# A nanobody against a Streptomyces subtilisin inhibitor domain

The target is a subtilisin inhibitor domain-containing protein from Streptomyces.

Target sequence: MLRLAAFAVTSALAAAAAGPLPPLSRLGELLETPDRLTIAMSATGNPRLDREYRLECDPVGGDHPWKVESCARLDQLTKERKDPFAPVSDRQACSLQHGGPATARITGTWDGRKVDATFRRTNGCEINRWDELEPLLPPGRS

Starting nanobody, numbered sequentially along the chain: QVQLVESGGGLVQAGGSLRLSCAASGSISNFYSMGWYRQAPGKQRELVAAIISSGTIIYADSVKGRFTLSRDNAKNTVYLQMNSLKPEDTAVYYCNVKDDDEYWGQGTQVTVSS

Folding the sequences together gives this model.
């Protein structure tokens, strides 16, 4: 009889003693939050866009097809003190306009904050929220 | 296929103005952006200004307040009005259109003398 023993290795991490403060330049690096997003799109009407893309900013990177303009748009919104990832308020009155079946999920970090935001085009408020992020999200189809 | 034809480049003294034009031929069905990039010798190509499909205009910080992008949708033409030109604006300026594909013009030289 062969007994398969599963060895559970629990590693207790001892609290590391606090070392000296790093130099100011290294502290800046430790406090920097990378601008790095993953954009997953579905039902856009363009199969080339129905996939996952990566976007990095400062410097511009990733495989998003419009990454330069997308980074610039996000920076513009941030300088305007807008949060384009904030959900539509439950208390907001929205038109019954429908903008089609497209959905997107954006995850990662932006401007020092975690992002996990879902986008849709199912009423006027959701359409406007989507459109604010063009060209990070594709234009609505007609 | 989309073809882009730029015009309006040249030599100008510092403080002067130029207007660049980019005419698109062919069909642009669902553009994401239209605008201008530039490349100085020994530097990477950089965004100058773009209009996105929503109508929002994006400018590089270095040109804000001096350059104005505009579009004539009836003619598929974008314009870049460049005022208060500086020697550091010297570059080859390229028209760029992005839809499902990406298109570049041939480039037009802008030279700003001190």
């Amino acid at each position: 009889m062969l007994r398969l023993a599963a060895f559970a290795v629990t590693s207790a991490l001892a609290a590391a003693a606090a070392g000296p403060l790093p130099p100011l330049s290294r502290l800046g690096e430790l406090l920097e939050t990378p601008d790095r997003l993953t954009i997953a799109m579905s039902a856009t009407g363009n199969p080339r866009l129905d996939r996952e893309y990566r976007l990095e900013c400062d410097p511009v990177g990733g495989d998003h097809p419009w990454k330069v303009e997308s980074c610039a748009r996000l920076d513009q919104l941030t300088k305007e003190r807008k949060d384009p990832f904030a959900p539509v308020s439950d208390r907001q009155a929205c038109s019954l306009q429908h903008g089609g079946p497209a959905t997107a999920r954006i995850t990662g970090t932006w401007d020092g904050r975690k992002v996990d935001a879902t986008f849709r085009r199912t009423n006027g408020c959701e359409i406007n929220r989507w459109d604010e992020l063009e060209p990070l999200l594709p234009p609505g189809r007609s | 296929q989309v073809q882009l034809v730029e015009s309006g480049g040249g030599l100008v003294q510092a403080g002067g103005s130029l207007r660049l034009s980019c005419a698109a031929s062919g069909s642009i069905s669902n553009f994401y952006s239209m605008g201008w990039y530039r490349q100085a010798p020994g530097k990477q190509r950089e965004l100058v200004a773009a209009i996105i499909s929503s109508g929002t205009i994006i400018y590089a910080d270095s040109v804000k307040g001096r350059f104005t992008l505009s579009r004539d949708n009836a003619k598929n033409t974008v314009y870049l009005q460049m005022n208060s030109l500086k020697p550091e604006d010297t570059a080859v300026y390229y028209c760029n259109v992005k839809d499902d594909d990406e298109y570049w013009g041939q480039g037009t030289q802008v030279t700003v003398s001190s």

Every structure here is computed, and every statement about binding comes from a prediction of the interface rather than a measurement.

## The CDR1 side of the interface

The binder's F31 only grazes target P139. Is F to Y at position 31 worth making? Probably not, as binding is predicted to fall. The tyrosine finds no steady partner, and binder S53 loses its packing on P139. The loop seems unable to seat the new ring here, and the starting design remains the incumbent.

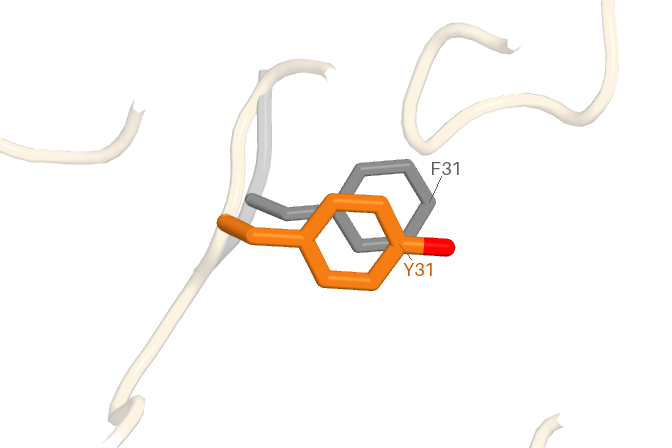
F to Y at position 31, with the old side chain gray and the new one orange; target residues, blue in these close-ups, are too distant to be drawn. The close-ups each come from a single predicted structure, whose polar contacts are dashed; the text counts only contacts that most of the models share.

Binder S53 hydrogen-bonds to target E134 and rests on P139, while binder D100 hydrogen-bonds to target N46 and R48. What do S to G at position 53 and D to E at position 100 do to affinity? They leave predicted affinity about the same. Glutamate keeps the aspartate's bonds and glycine barely reaches E134, so the serine's contacts may be dispensable at this stage. Neither mutation is kept.

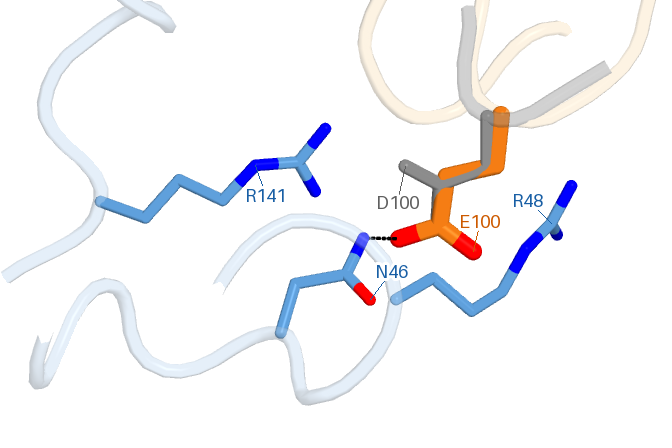
D to E at position 100, with target N46, R48 and R141.

Say we engineer N to Y at position 30, where the asparagine lies against target R141. Gain, loss, or no real change? A predicted gain. Y30 keeps that contact and adds target P139, probably because a broad aromatic face suits both proline and arginine. This candidate becomes the incumbent.

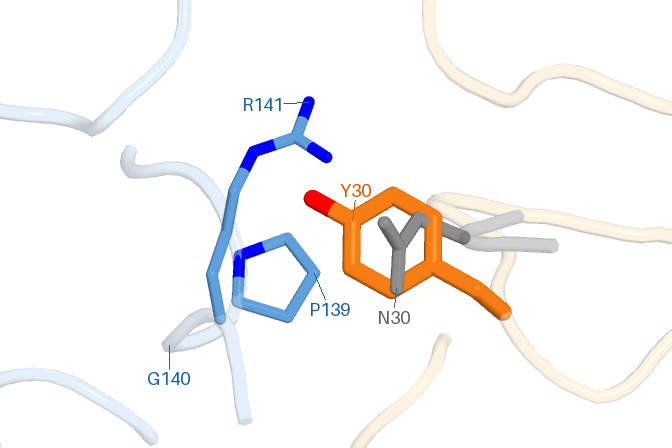
N to Y at position 30, with target P139, G140 and R141.

Binder Y30 now covers target P139 and R141, and binder Y32 covers L49, W66, P138 and P139. Are Y to D at position 30 and Y to S at position 32 worthwhile? Probably not, since weaker binding is expected. D30 only brushes R141, and S32 only brushes W66. Binder F31 moves onto target L49, W66 and P135, but CDR2 loses hydrogen bonds to E134 and Q76. The lost aromatic surface is a likely cause, though the mutations cannot be judged separately. The incumbent stays.

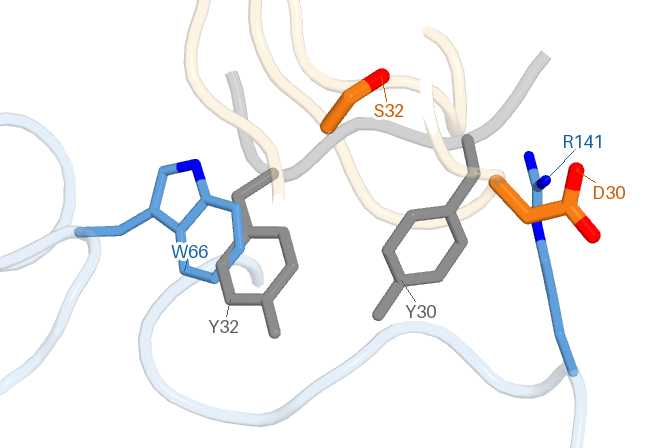
Y to D at position 30 and Y to S at position 32, with target W66 and R141 and the old binder laid onto the new pose.

With Y30 in place, binder F31 still just skims target P139. What does F to Y at position 31 do to affinity now? It raises predicted affinity. Y31 settles among target L49, W66, P135, P138 and P139, hydrogen-bonding to the backbone of P135 and taking over much of the surface that binder Y32 held. Only position 30 distinguishes this from the earlier attempt, so Y30 probably helps the loop present Y31 to this hydrophobic patch. The mutation is carried forward.

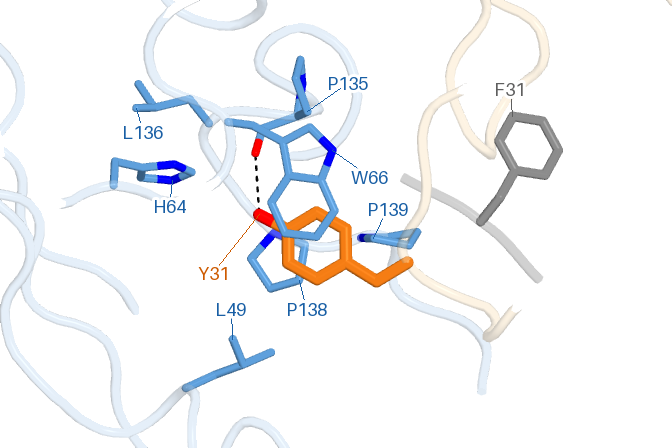
F to Y at position 31, with target residues including L49, W66, P135, P138 and P139.

## Around target W66, E69 and P135

Binder I52 sits on target E134 and P135, and binder T56 hardly reaches R73. Suppose we make I to F at position 52 and T to I at position 56. Which way does binding go? Up, by prediction. F52 adds contact with target E69, and I56 lies against R73 and E132. These larger nonpolar groups plausibly cover the carbon stems of the charged side chains. The gain belongs to the pair, and both join the incumbent.

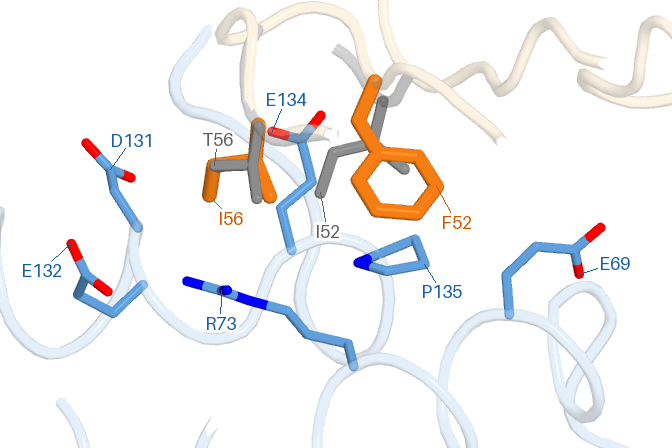
I to F at position 52 and T to I at position 56, with target residues including E69, R73, E132, E134 and P135 and the old binder laid onto the new pose.

Binder Y32 now makes only glancing contact with target W66 and E134. Is Y to I at position 32 worth it? Probably not; the prediction is for weaker binding. I32 does pack against W66 and P139, but the pose shifts and binder Y31 loses L49, W66 and its bond to P135. The isoleucine may compete with a neighbour better suited to the patch. Y32 stays.

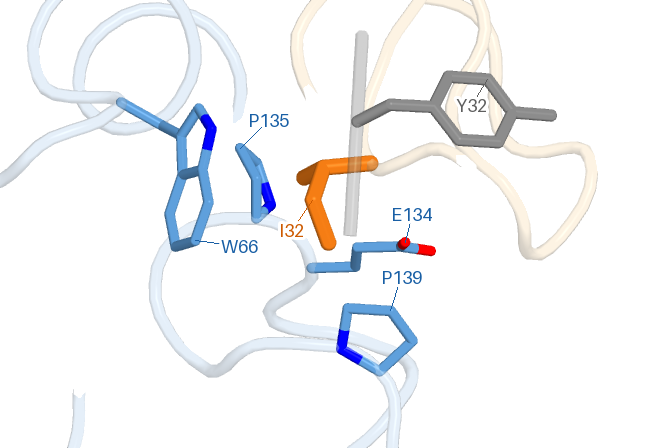
Y to I at position 32, with target W66, E134, P135 and P139.

Binder Y31 fills the proline-rich patch, while binder K98 forms a salt bridge with target E69, bonds to the P65 backbone and leans on W66. How do Y to L at position 31 and K to Y at position 98 affect affinity? They lower predicted affinity sharply. The pose moves, L31 has no lasting contact, and Y98 rests on P65 and W66 without the lysine's polar bonds. Either loss could be costly, and neither mutation is kept.

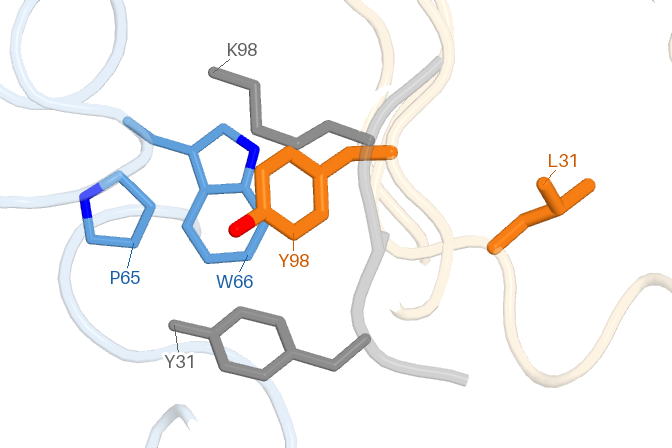
Y to L at position 31 and K to Y at position 98, with target P65 and W66 and the old binder laid onto the new pose.

Say we put in F to R at position 52, replacing the ring that lies on target E69, E134 and P135. Gain, loss, or little change? A large predicted loss. The complex cannot be placed reliably, so there are no new contacts to interpret. Despite the nearby glutamates, this site may need nonpolar packing more than a positive charge. F52 remains.

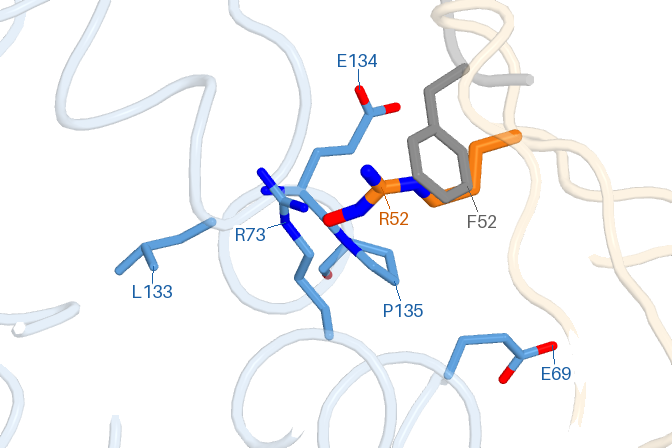
F to R at position 52, with target E69, R73, L133, E134 and P135.

Binder D100 forms a salt bridge with target R48. Would D to Q at position 100 pay off? Not for binding, where no real change is expected. Q100 gives up the bridge and only brushes R48, L49 and W66. The charge pair seems to contribute little, perhaps because water competes for it. The incumbent stands.

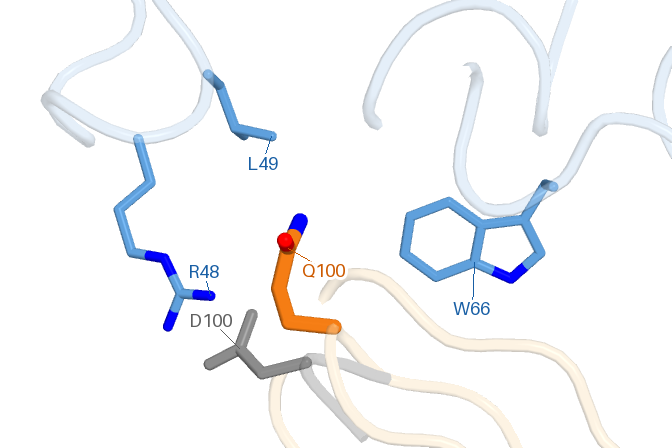
D to Q at position 100, with target R48, L49 and W66.

Binder Y31 spans target L49, W66 and the prolines, while binder Y32 is hardly engaged. What do Y to R at position 31 and Y to S at position 32 do to affinity? Predicted affinity drops. R31 retains only P139, and S32 has no stable partner. Arginine probably fits this nonpolar patch poorly, although the serine may share the blame. Both tyrosines stay.

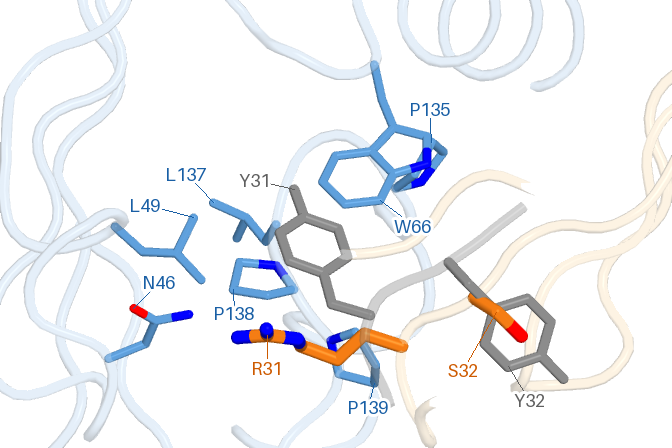
Y to R at position 31 and Y to S at position 32, with target residues including L49, W66, P135 and P139.

Suppose we combine Y to S at position 32, which barely meets target W66 and E134, with F to M at position 52, which covers E69, E134 and P135. Gain, loss, or neither? A large loss is predicted. M52 touches the same residues as the ring did, and S32 makes no steady contact. However, binder Y30 leaves P139 and binder Y31 loses its hold on P135. One or both replaced rings may brace CDR1, so contacts at the mutated sites tell only part of the story. The candidate is set aside.

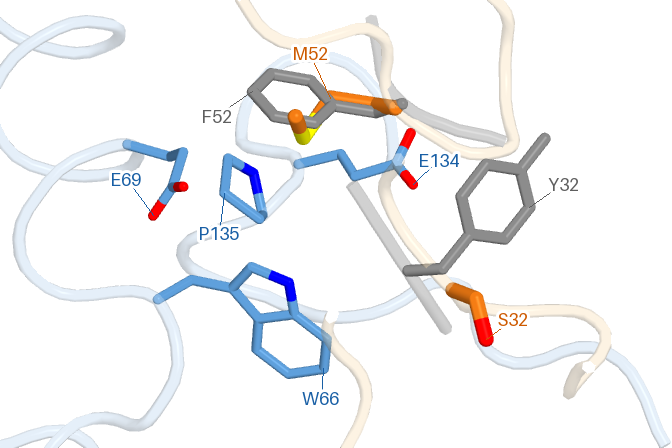
Y to S at position 32 and F to M at position 52, with target W66, E69, E134 and P135.

## The small side chains of CDR1 and CDR2

Binder S54 hydrogen-bonds to target E134 through its side chain and backbone. Is S to R at position 54 worth making? Not for binding, which is predicted to stay about level. R54 keeps the backbone bond, packs on target D131 and P139, and forms a salt bridge with D131. These additions may merely offset the lost hydroxyl bond. S54 stays.

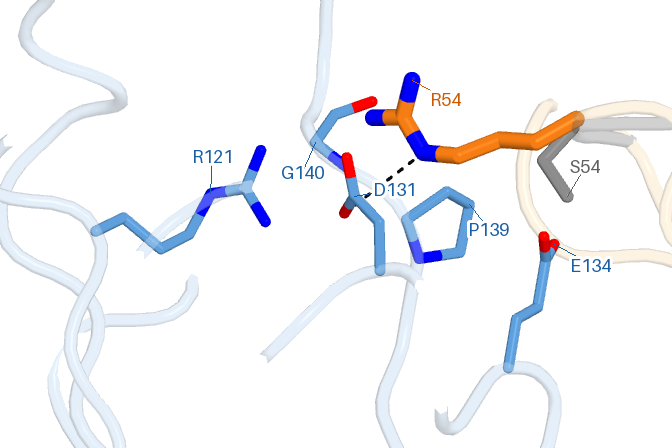
S to R at position 54, with target residues including D131, E134 and P139.

Binder S33 hydrogen-bonds to target W66. What does S to I at position 33 do to affinity? It lowers it, in the prediction. I33 packs against W66, E69 and P135, but has no hydroxyl to make the bond. Binder I56 also loses E132, and binder K98 its bond to P65. Extra packing apparently cannot replace the polar contact, and the serine is retained.

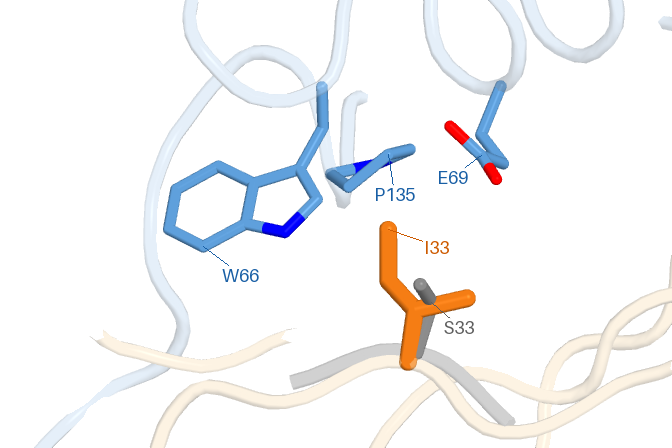
S to I at position 33, with target W66, E69 and P135.

Say we engineer S to T at position 54, where the serine bonds to target E134. Gain, loss, or no real change? No real change is predicted. T54 preserves the hydrogen bonding and adds packing on D131 and E134. The backbone bond, shared by serine, arginine and threonine, may be what counts here. The incumbent is unchanged.

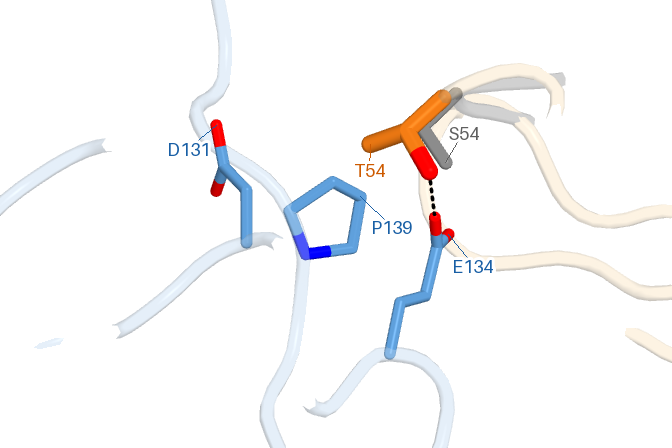
S to T at position 54, with target D131, E134 and P139.

Is S to T at position 33 worthwhile, given the serine's bond to target W66? Not for binding, as little change is expected. T33 packs much as isoleucine did, with the same losses at binder I56 and K98, yet keeps the bond to W66. That comparison points to the hydroxyl as the useful feature, though isoleucine's extra bulk could also matter. S33 stays.

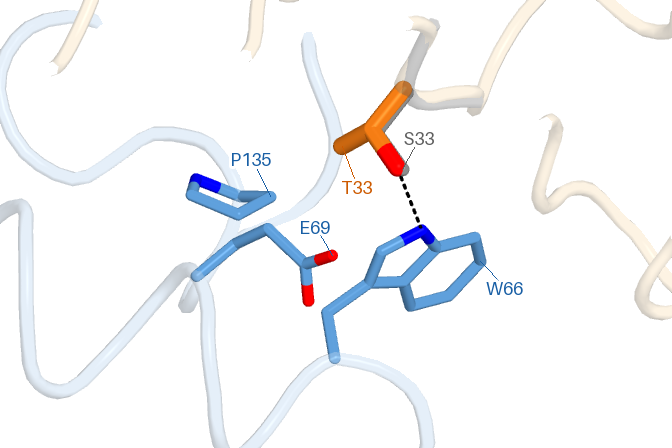
S to T at position 33, with target W66, E69 and P135.

Binder I56 lies across target R73 and E132. What does I to V at position 56 do to affinity? Predicted affinity falls. The shorter valine holds R73 but misses E132, suggesting that isoleucine's reach helps. T33 loses that same contact without a clear penalty, however, so E132 may not be the whole explanation. I56 is kept.

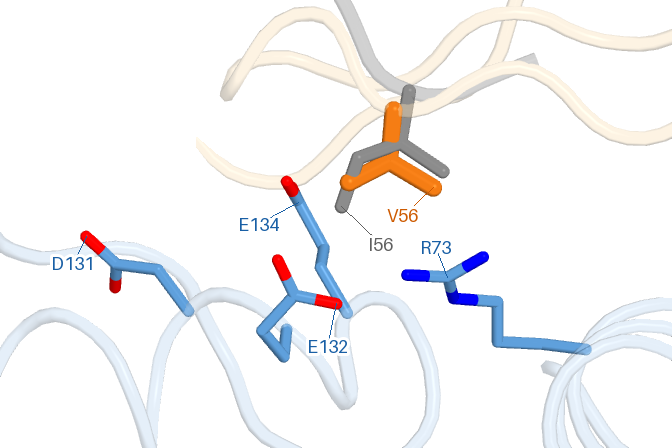
I to V at position 56, with target R73, D131, E132 and E134.

## What this target wants from a binder

The best design carries N to Y at position 30, F to Y at position 31, I to F at position 52 and T to I at position 56. It is predicted to bind far better than the start, with a confidently modelled interface.

Final sequence: QVQLVESGGGLVQAGGSLRLSCAASGSISYYYSMGWYRQAPGKQRELVAAIFSSGIIIYADSVKGRFTLSRDNAKNTVYLQMNSLKPEDTAVYYCNVKDDDEYWGQGTQVTVSS

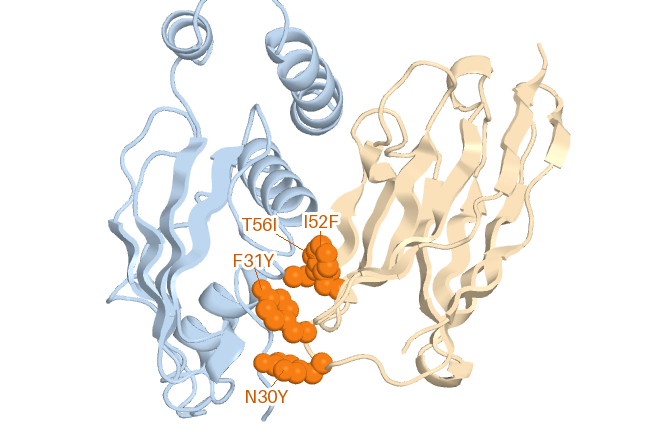
The final complex, with the target pale blue, the binder pale orange and the side chains that differ from the start as orange spheres.

The predictions favor aromatic rings on the target's proline-rich stretch. Binder Y30 covers P139 and R141, and in its presence Y31 fills the patch formed by L49, W66 and P135 to P139, bonding to the P135 backbone. They also favor keeping Y32, despite its faint direct contact. In CDR2, the preference is for phenylalanine at 52, against target E69, E134 and P135, and for isoleucine over valine at 56.

Among polar contacts, the models favor a small hydroxyl side chain at binder position 33 to bond with target W66. Binder K98 and Y37 engage target E69, and binder D61 pairs with K79, but none is tested alone. Binder positions 54 and 100 tolerate the substitutions tried, and making or breaking a salt bridge there barely moves predicted binding.

The predictions argue against arginine at 52, isoleucine at 32 or 33, and combinations that strip the rings from CDR1. More contact at a mutated position is no assurance of better predicted binding, especially when it comes at the expense of Y31.